The target is the anti-sigma factor antagonist from Succinatimonas.

Target sequence: MKITPENFEKYTILTVEGRVDATTAETFYTQTAEFLEKDNKPLLLDFSNLEYISSAGLRSVLKIAKNCQTKHLFFACFALQKPVADVFKFSGFNTIIKIFADKDSAIASLTC

Starting antibody Fv, numbered sequentially along each chain: VH: EVQLVQSGAEVKKPGESLKISCKGSGYTFTDHFLHWVRQAPGQRLEWMGSIIPIFGVPAYNQKFKDRFVFSLDTSVSTAYLQISSLKAEDTAVYYCAREVDDYFDYWGQGTTVTVSS VL: DIQMTQSPSSVSASVGDRVTITCSASQGFGYELNWYQQKPGKAPKLLIYHSSKLQSGVPSRFSGSGSGTDFTLTISSLQPEDFATYYCQYDFFIPATFGGGTKLEIK

Predicted structure:
Amino acid sequence: MKITPENFEKYTILTVEGRVDATTAETFYTQTAEFLEKDNKPLLLDFSNLEYISSAGLRSVLKIAKNCQTKHLFFACFALQKPVADVFKFSGFNTIIKIFADKDSAIASLTC
Amino acid sequence: EVQLVQSGAEVKKPGESLKISCKGSGYTFTDHFLHWVRQAPGQRLEWMGSIIPIFGVPAYNQKFKDRFVFSLDTSVSTAYLQISSLKAEDTAVYYCAREVDDYFDYWGQGTTVTVSS
Amino acid sequence: DIQMTQSPSSVSASVGDRVTITCSASQGFGYELNWYQQKPGKAPKLLIYHSSKLQSGVPSRFSGSGSGTDFTLTISSLQPEDFATYYCQYDFFIPATFGGGTKLEIK
């Protein structure tokens, strides 16, 4: 699992690659939380290279979403691959977390 | 050390309501999804749905979207299953289960519900 | 919807026998499978998680294997306390899908 940050003036994009499961979920959470605390800006997760997410991974995403909610910061995920998108849909997470089809859609939503 | 303790057996009549409790101890309650599983007499295990403690958001199996309500009180580490307008086919054992990473490592002892006229 | 086909529905075996129980998923999403034991009047107990990993405190005579859509639970030498019903559960945690169960009876 690898996280690559892109820090823009008004938001941060984190590209998440590989798997977020019980063995990687804590690392995913701590690294993401560090960027959120340091930059204190809207946060977008690029899931285009995320191949797998387990319930431990979903709980970490929820903790980040809660942190953003508490800070009144916009949070969204985009470009989910089909297996991961199905997990979000079946779990009902798409009703809690904003999900966009692509990067441009996610960035455009920041102005609404 | 991890325990899920459920409320006691219930005998009800059709049309009544009930509320089953599931109290977790020995772990941080909000760190795990909690699931409800039903088992009618002589039948298979049947997943009813889950609740996400950090947001209090339930997800239901389509079969259980009506008459079944999941809720929780994180201040006492307790989840609830409420069943309204009880029917004879609701006769079953109801389990709560703690989920770790796509599997259920600890289960409540079960709550037997009998619905008869 | 993922359907789990568990077989056999029941099996009679003697102490010391090797027993094999199978589960097949109607679709594979690259997820794995969990196995539970349930004795009469008791809650299910986790045996195997993530297809092949043995839960703490479970005897080593239990093993799991498989991937994709086809999975197997094996008891290498049946003991009297293994008399129970066994359920598989696909690792696609929501919706969680259980197999129909396999009742293991001692001859």

All structures and binding effects described here are computed predictions, not measurements.

## Mutant 1: heavy 31 and 101

This mutant has serine in place of heavy Asp31 (CDR-H1) and alanine in place of heavy Asp101 (CDR-H3). Asp31 hydrogen-bonds through its backbone to target Arg59, while Asp101 bonds to Ser54 and the Ala22 backbone in the target's loops.

The pair is predicted to be severely damaging, and no reliable complex emerges. Serine keeps the backbone that Asp31 uses, so suspicion falls more on the lost Asp101 carboxylate.

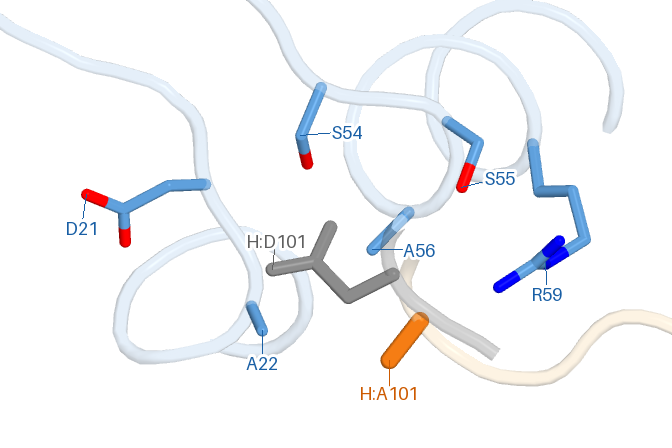
Alanine in place of heavy Asp101 near target Ala22 and Ser54, with the old side chain gray, the new one orange and target residues blue. Throughout, dashed lines are the polar contacts of just the one model drawn; the text counts only contacts that most of the models share.

## Mutant 2: heavy 33 and 102

Tyrosine stands in place of heavy Phe33, and threonine in place of heavy Asp102. Phe33 lies against the target's helical Ser55, Arg59, Leu62 and Phe93; Asp102 hydrogen-bonds to target Tyr52 and Ser55.

The predicted damage is severe, leaving the binding mode uncertain. A hydroxyl may fit poorly beside Leu62 and Phe93, and threonine cannot reproduce a carboxylate's bonds.

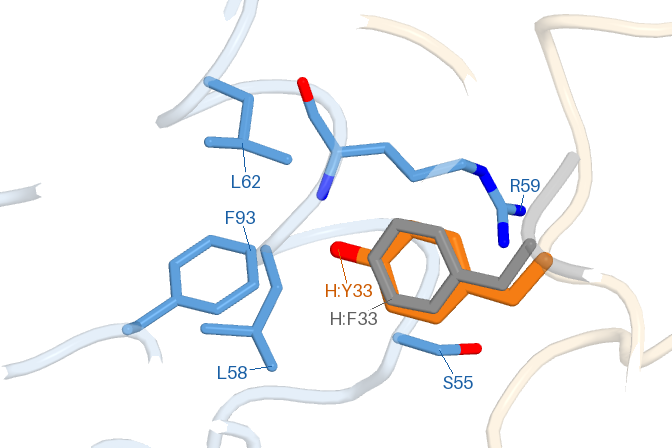
Tyrosine in place of heavy Phe33 beside target Leu62 and Phe93.

## Mutant 3: heavy 100 and 101, light 95

Isoleucine goes in place of heavy Val100, proline in place of heavy Asp101, and glycine in place of light Pro95 (CDR-L3). The Val100 backbone bonds to target Ser55 and Arg59, Asp101 bonds to the target's loops, and Pro95 touches target Phe90.

This combination is predicted to be highly damaging, with no dependable placement. Proline removes a carboxylate and constrains CDR-H3, while glycine may loosen CDR-L3.

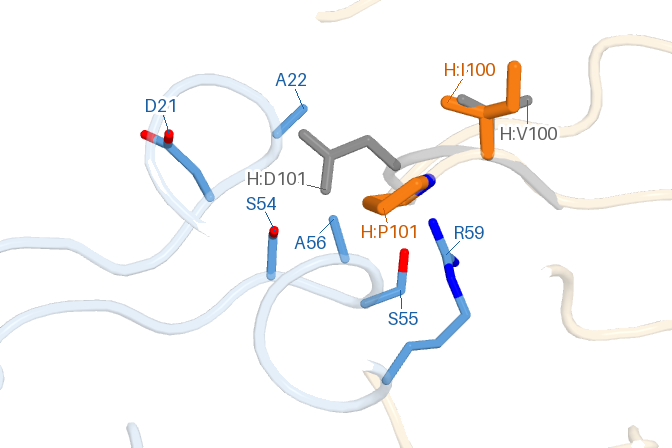
Isoleucine and proline at heavy 100 and 101, overlaid on the earlier pose near target Ser54, Ser55 and Arg59.

## Mutant 4: heavy 33 and 52

Here tyrosine appears in place of heavy Phe33 and phenylalanine in place of heavy Ile52 (CDR-H2). Both original residues touch target Leu62 and Phe93.

Prediction finds the pair severely damaging and cannot settle on a complex. Enlarging two side chains over one hydrophobic patch may overcrowd it.

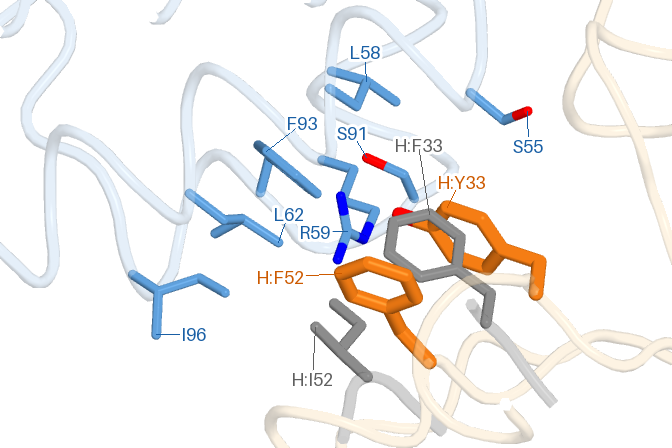
Tyrosine and phenylalanine at heavy 33 and 52 beside target Leu62 and Phe93.

## Mutant 5: heavy 101 and light 31

The mutations are asparagine in place of heavy Asp101, the partner of target Ala22 and Ser54, and phenylalanine in place of light Tyr31 (CDR-L1). Tyr31 rests on target Tyr52 and bonds to the target Ile53 backbone.

Although conservative, they are predicted to be very damaging, and the pose is unresolved. Asparagine trades a charged acceptor for an amide, and phenylalanine lacks the hydroxyl; their effects cannot be separated.

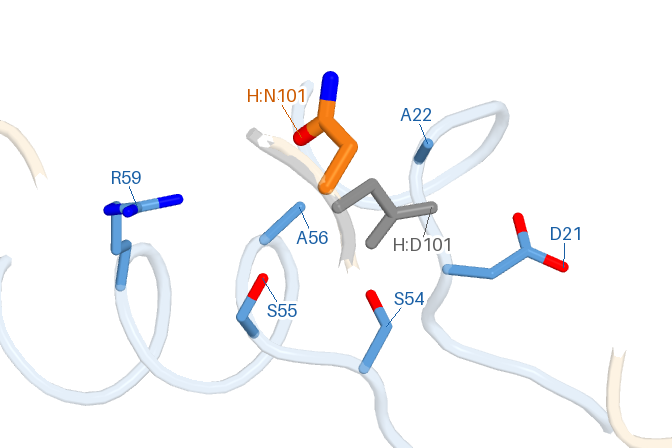
Asparagine in place of heavy Asp101 near target Ala22 and Ser54.

## Mutant 6: heavy 55 and 101, light 92

Arginine is in place of heavy Phe55, tyrosine in place of heavy Asp101, and proline in place of light Phe92. Phe55 covers target Leu62, Ala65, Lys66 and Ile96; Asp101 bonds to the target's loops; Phe92 meets target Asp86, Val87 and Phe90.

The set is predicted to be damaging and gives no trustworthy structure. Arginine may suit the nonpolar patch and nearby Lys66 poorly, and the Asp101 carboxylate is again missing.

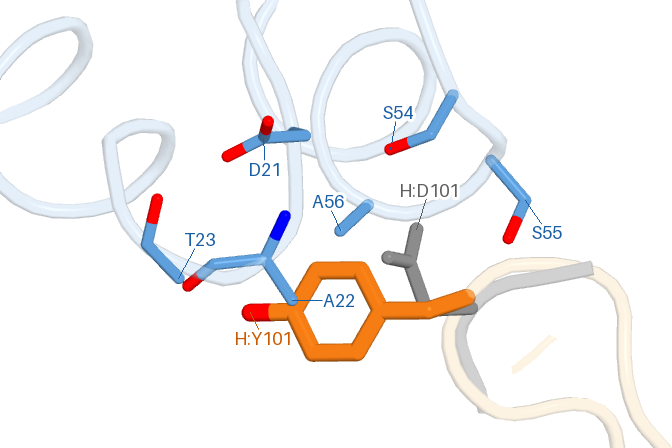
Tyrosine in place of heavy Asp101, overlaid on the earlier pose near target Ala22 and Ser54.

## Mutant 7: heavy 102 and light 94

This mutant carries alanine in place of heavy Asp102, which bonds to target Tyr52 and Ser55, and histidine in place of light Ile94, which touches target Phe90 and Ser91.

Severe damage is predicted, with no convincing pose. Alanine forfeits the side-chain hydrogen bonds, and a polar ring may sit badly against Phe90.

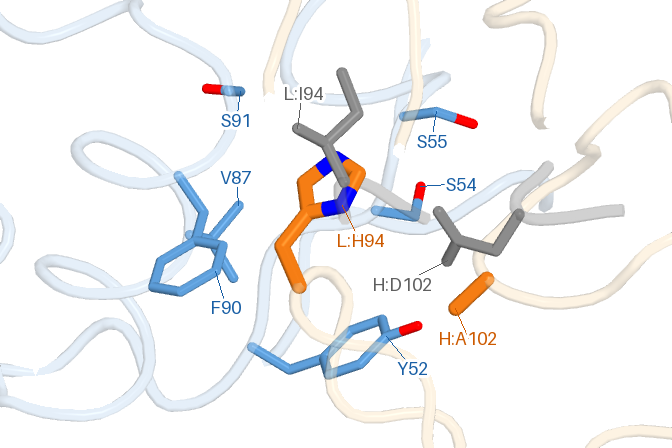
Alanine at heavy 102 and histidine at light 94 near target Ser55 and Phe90.

## Mutant 8: light 31 and 92

Leucine is introduced in place of both light Tyr31, which contacts target Tyr52 and Ile53, and light Phe92, which contacts target Asp86, Val87 and Phe90.

The result is predicted to be strongly damaging. Without a reliable complex the cause is unclear, though losing both rings together may leave the light chain too little support.

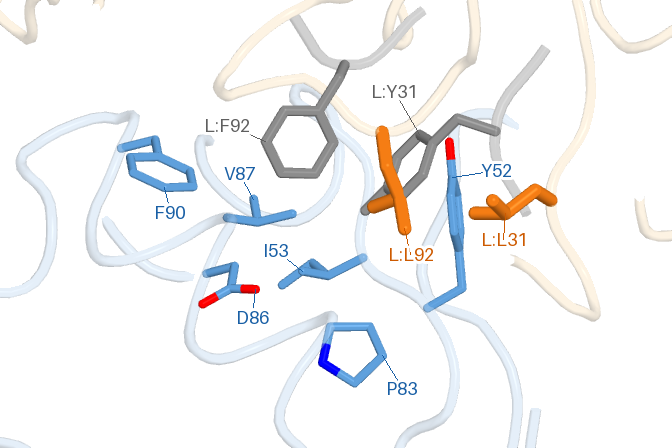
Leucines at light 31 and 92 near target Tyr52, Val87 and Phe90.

## Mutant 9: heavy 100 and light 94

Tyrosine goes in place of heavy Val100, whose backbone bonds to target Ser55 and Arg59, and alanine in place of light Ile94, which touches target Phe90 and Ser91.

The pair is predicted to be advantageous, and this mutant supplants the starting design as the current lead. Tyr100 keeps the backbone bonds, Ala94 retains only Phe90, and light Tyr31 loses its bond to target Ile53. These contacts do not explain the gain, but they suggest that the Tyr31 bond is dispensable.

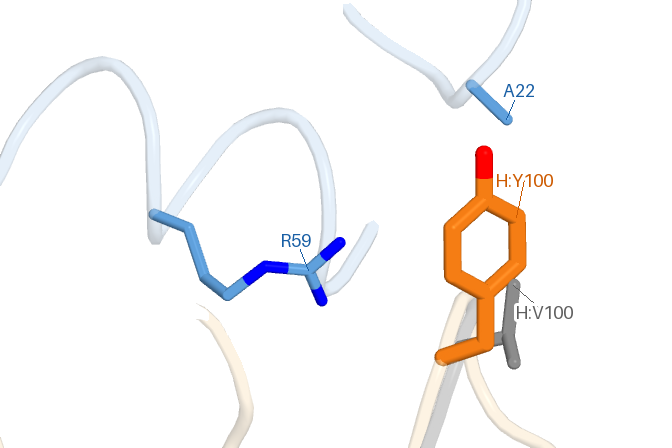
Tyrosine in place of heavy Val100 near target Ala22 and Arg59.

## Mutant 10: heavy 100 and light 93

Methionine stands in place of heavy Tyr100, and tyrosine in place of light Phe93. Tyr100 supplies the backbone bonds to target Ser55 and Arg59; light Phe93 nestles against target Ser55, Leu58 and Ser91.

Against the current lead, this is predicted to be severely damaging. Met100 preserves the bonds, but light Tyr93 touches only target Val87, and heavy Ile54 loses target Leu62 and Lys66. The hydroxyl may keep the ring out of its largely nonpolar site, although methionine could contribute.

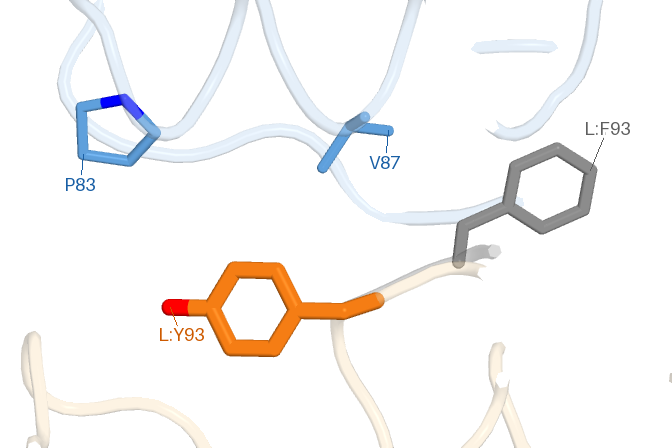
Tyrosine in place of light Phe93 near target Pro83 and Val87, with the old binder overlaid on the new pose.

## Mutant 11: heavy 31 and 33

Tyrosine is in place of heavy Asp31, whose backbone bonds to target Arg59, and valine in place of heavy Phe33, which spans target Ser55, Leu58, Arg59, Leu62 and Phe93.

The predicted effect is highly damaging, and no credible pose forms. Valine probably underfills the ring's site, while tyrosine removes a negative charge from beside a basic helix.

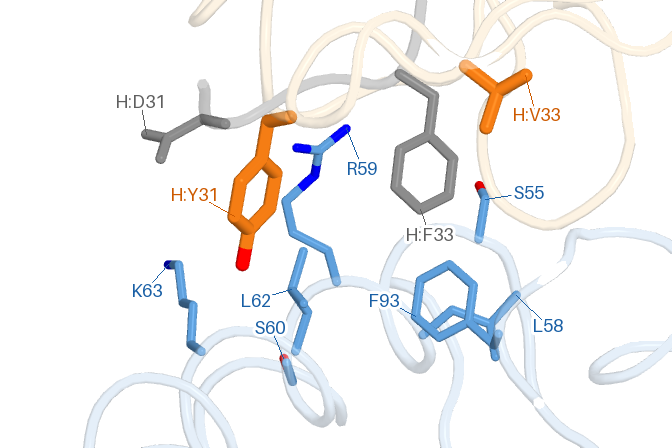
Tyrosine and valine at heavy 31 and 33 near target Arg59, Leu62 and Lys63.

## Mutant 12: heavy 55, 100 and 101

The heavy chain receives tyrosine in place of Phe55, aspartate in place of Tyr100, and serine in place of Asp101. The originals contact, respectively, target Leu62, Lys66 and Ile96; Ser55 and Arg59; and Ala22, Ser54 and Ala56.

Together they are predicted to be damaging. Tyr55 loses Lys66, Asp100 makes no lasting contact, and Ser101 only grazes the target. Although heavy Asp102 gains a bond to target Ser55, moving the carboxylate back one position apparently fails to preserve the CDR-H3 network.

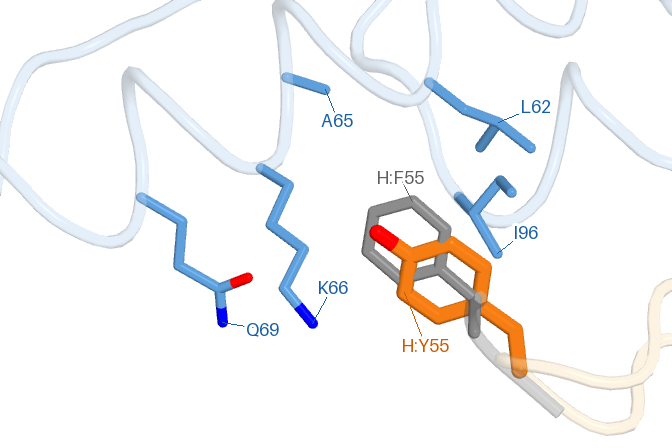
Tyrosine in place of heavy Phe55 near target Leu62, Lys66 and Ile96.

## Mutant 13: heavy 32, light 30 and 32

This mutant has tyrosine in place of heavy His32, tyrosine in place of light Gly30, and alanine in place of light Glu32. His32 brushes target Arg59; neither light residue has a persistent target contact.

The trio is predicted to be advantageous and joins the current lead. Heavy Tyr32 lies against Arg59, and heavy Asp101 adds contact with target Ala56. An aromatic ring suits arginine's flat guanidinium group, though the light mutations, still out of contact, may help indirectly.

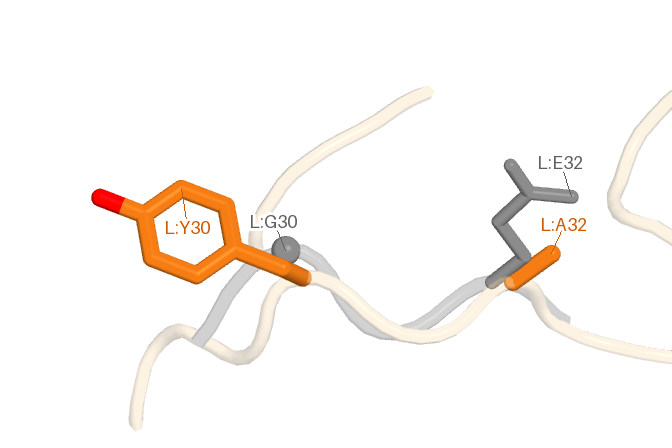
Tyrosine and alanine at light 30 and 32, with no target residue near enough to draw.

## Mutant 14: heavy 53 and light 95

Valine goes in place of heavy Pro53, which has no regular target contact, and isoleucine in place of light Pro95, which now only skims target Phe90.

Prediction rates the pair advantageous, and both mutations are carried forward. Ile95 packs against target Phe90 and Ser91, while Val53 stays out of contact. Heavy Asp31 gains a salt bridge to target Lys63, and light Phe93 reaches target Ile53. Better nonpolar packing, or loops relaxing without their prolines, could be responsible.

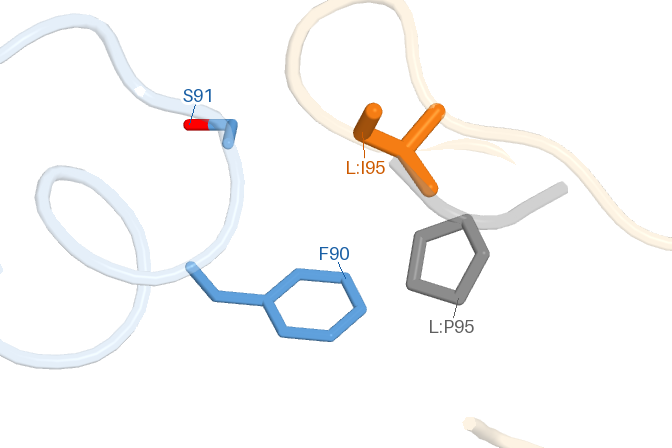
Isoleucine in place of light Pro95 beside target Phe90 and Ser91, with the old binder overlaid on the new pose.

## Mutant 15: heavy 54 and 57, light 92

Leucine appears in place of both heavy Ile54 and heavy Val57, and aspartate in place of light Phe92. The originals touch, respectively, target Leu62, Lys63 and Lys66; Ile96; and Val87 and Phe90.

These mutations are predicted to be tolerated, without clear gain, so the current lead stands. Leu54 keeps the same partners and Leu57 adds target Gly92, but Asp92 loses Phe90 and the Lys63 salt bridge disappears. Gains and losses may cancel, and a ring at light 92 appears nonessential here.

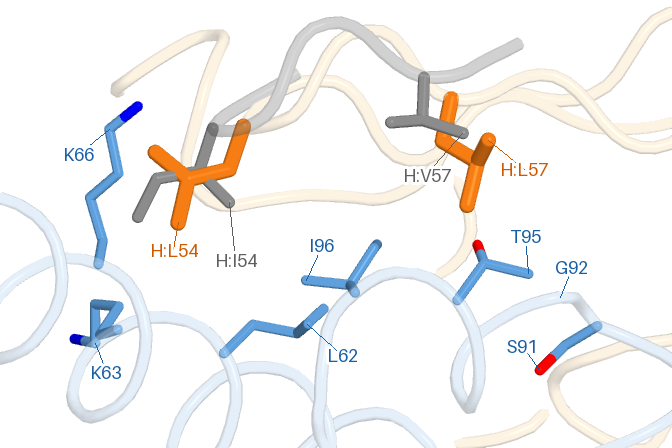
Leucines at heavy 54 and 57 near target Leu62, Lys66 and Ile96.

## The resulting design

Mutant 14 is the best overall, with a confidently modelled interface and a large predicted advantage over the start. It carries heavy Tyr32, Val53 and Tyr100 with light Tyr30, Ala32, Ala94 and Ile95.

Final sequence: VH: EVQLVQSGAEVKKPGESLKISCKGSGYTFTDYFLHWVRQAPGQRLEWMGSIIVIFGVPAYNQKFKDRFVFSLDTSVSTAYLQISSLKAEDTAVYYCAREYDDYFDYWGQGTTVTVSS VL: DIQMTQSPSSVSASVGDRVTITCSASQGFYYALNWYQQKPGKAPKLLIYHSSKLQSGVPSRFSGSGSGTDFTLTISSLQPEDFATYYCQYDFFAIATFGGGTKLEIK

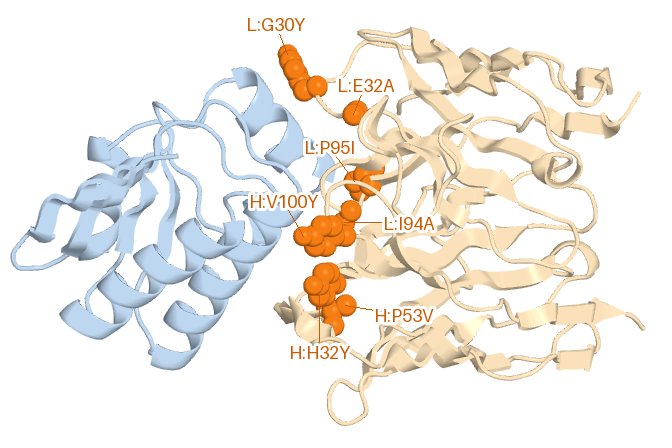
The final complex, with the target pale blue, the binder pale orange and mutated side chains as orange spheres.

The predictions favor a polar CDR-H3 anchor around target Ser54, Ser55 and Ala56, built from heavy Glu99, Asp101, Asp102 and the backbone of Tyr100. Beside it, they favor phenylalanines at heavy 33, heavy 55 and light 93 over the target's hydrophobic Leu58, Leu62, Phe93 and Ile96, supported by aliphatic residues at heavy 52, 54 and 57. At the edges, the preferred design offers heavy Tyr32 to target Arg59, heavy Asp31 to target Lys63, and light Ile95, beside a small Ala94, to target Phe90.

They disfavor replacing either CDR-H3 aspartate, adding hydroxyls to those three phenylalanines, or shrinking heavy Phe33. Because every mutant combines mutations, each single-position preference remains an inference.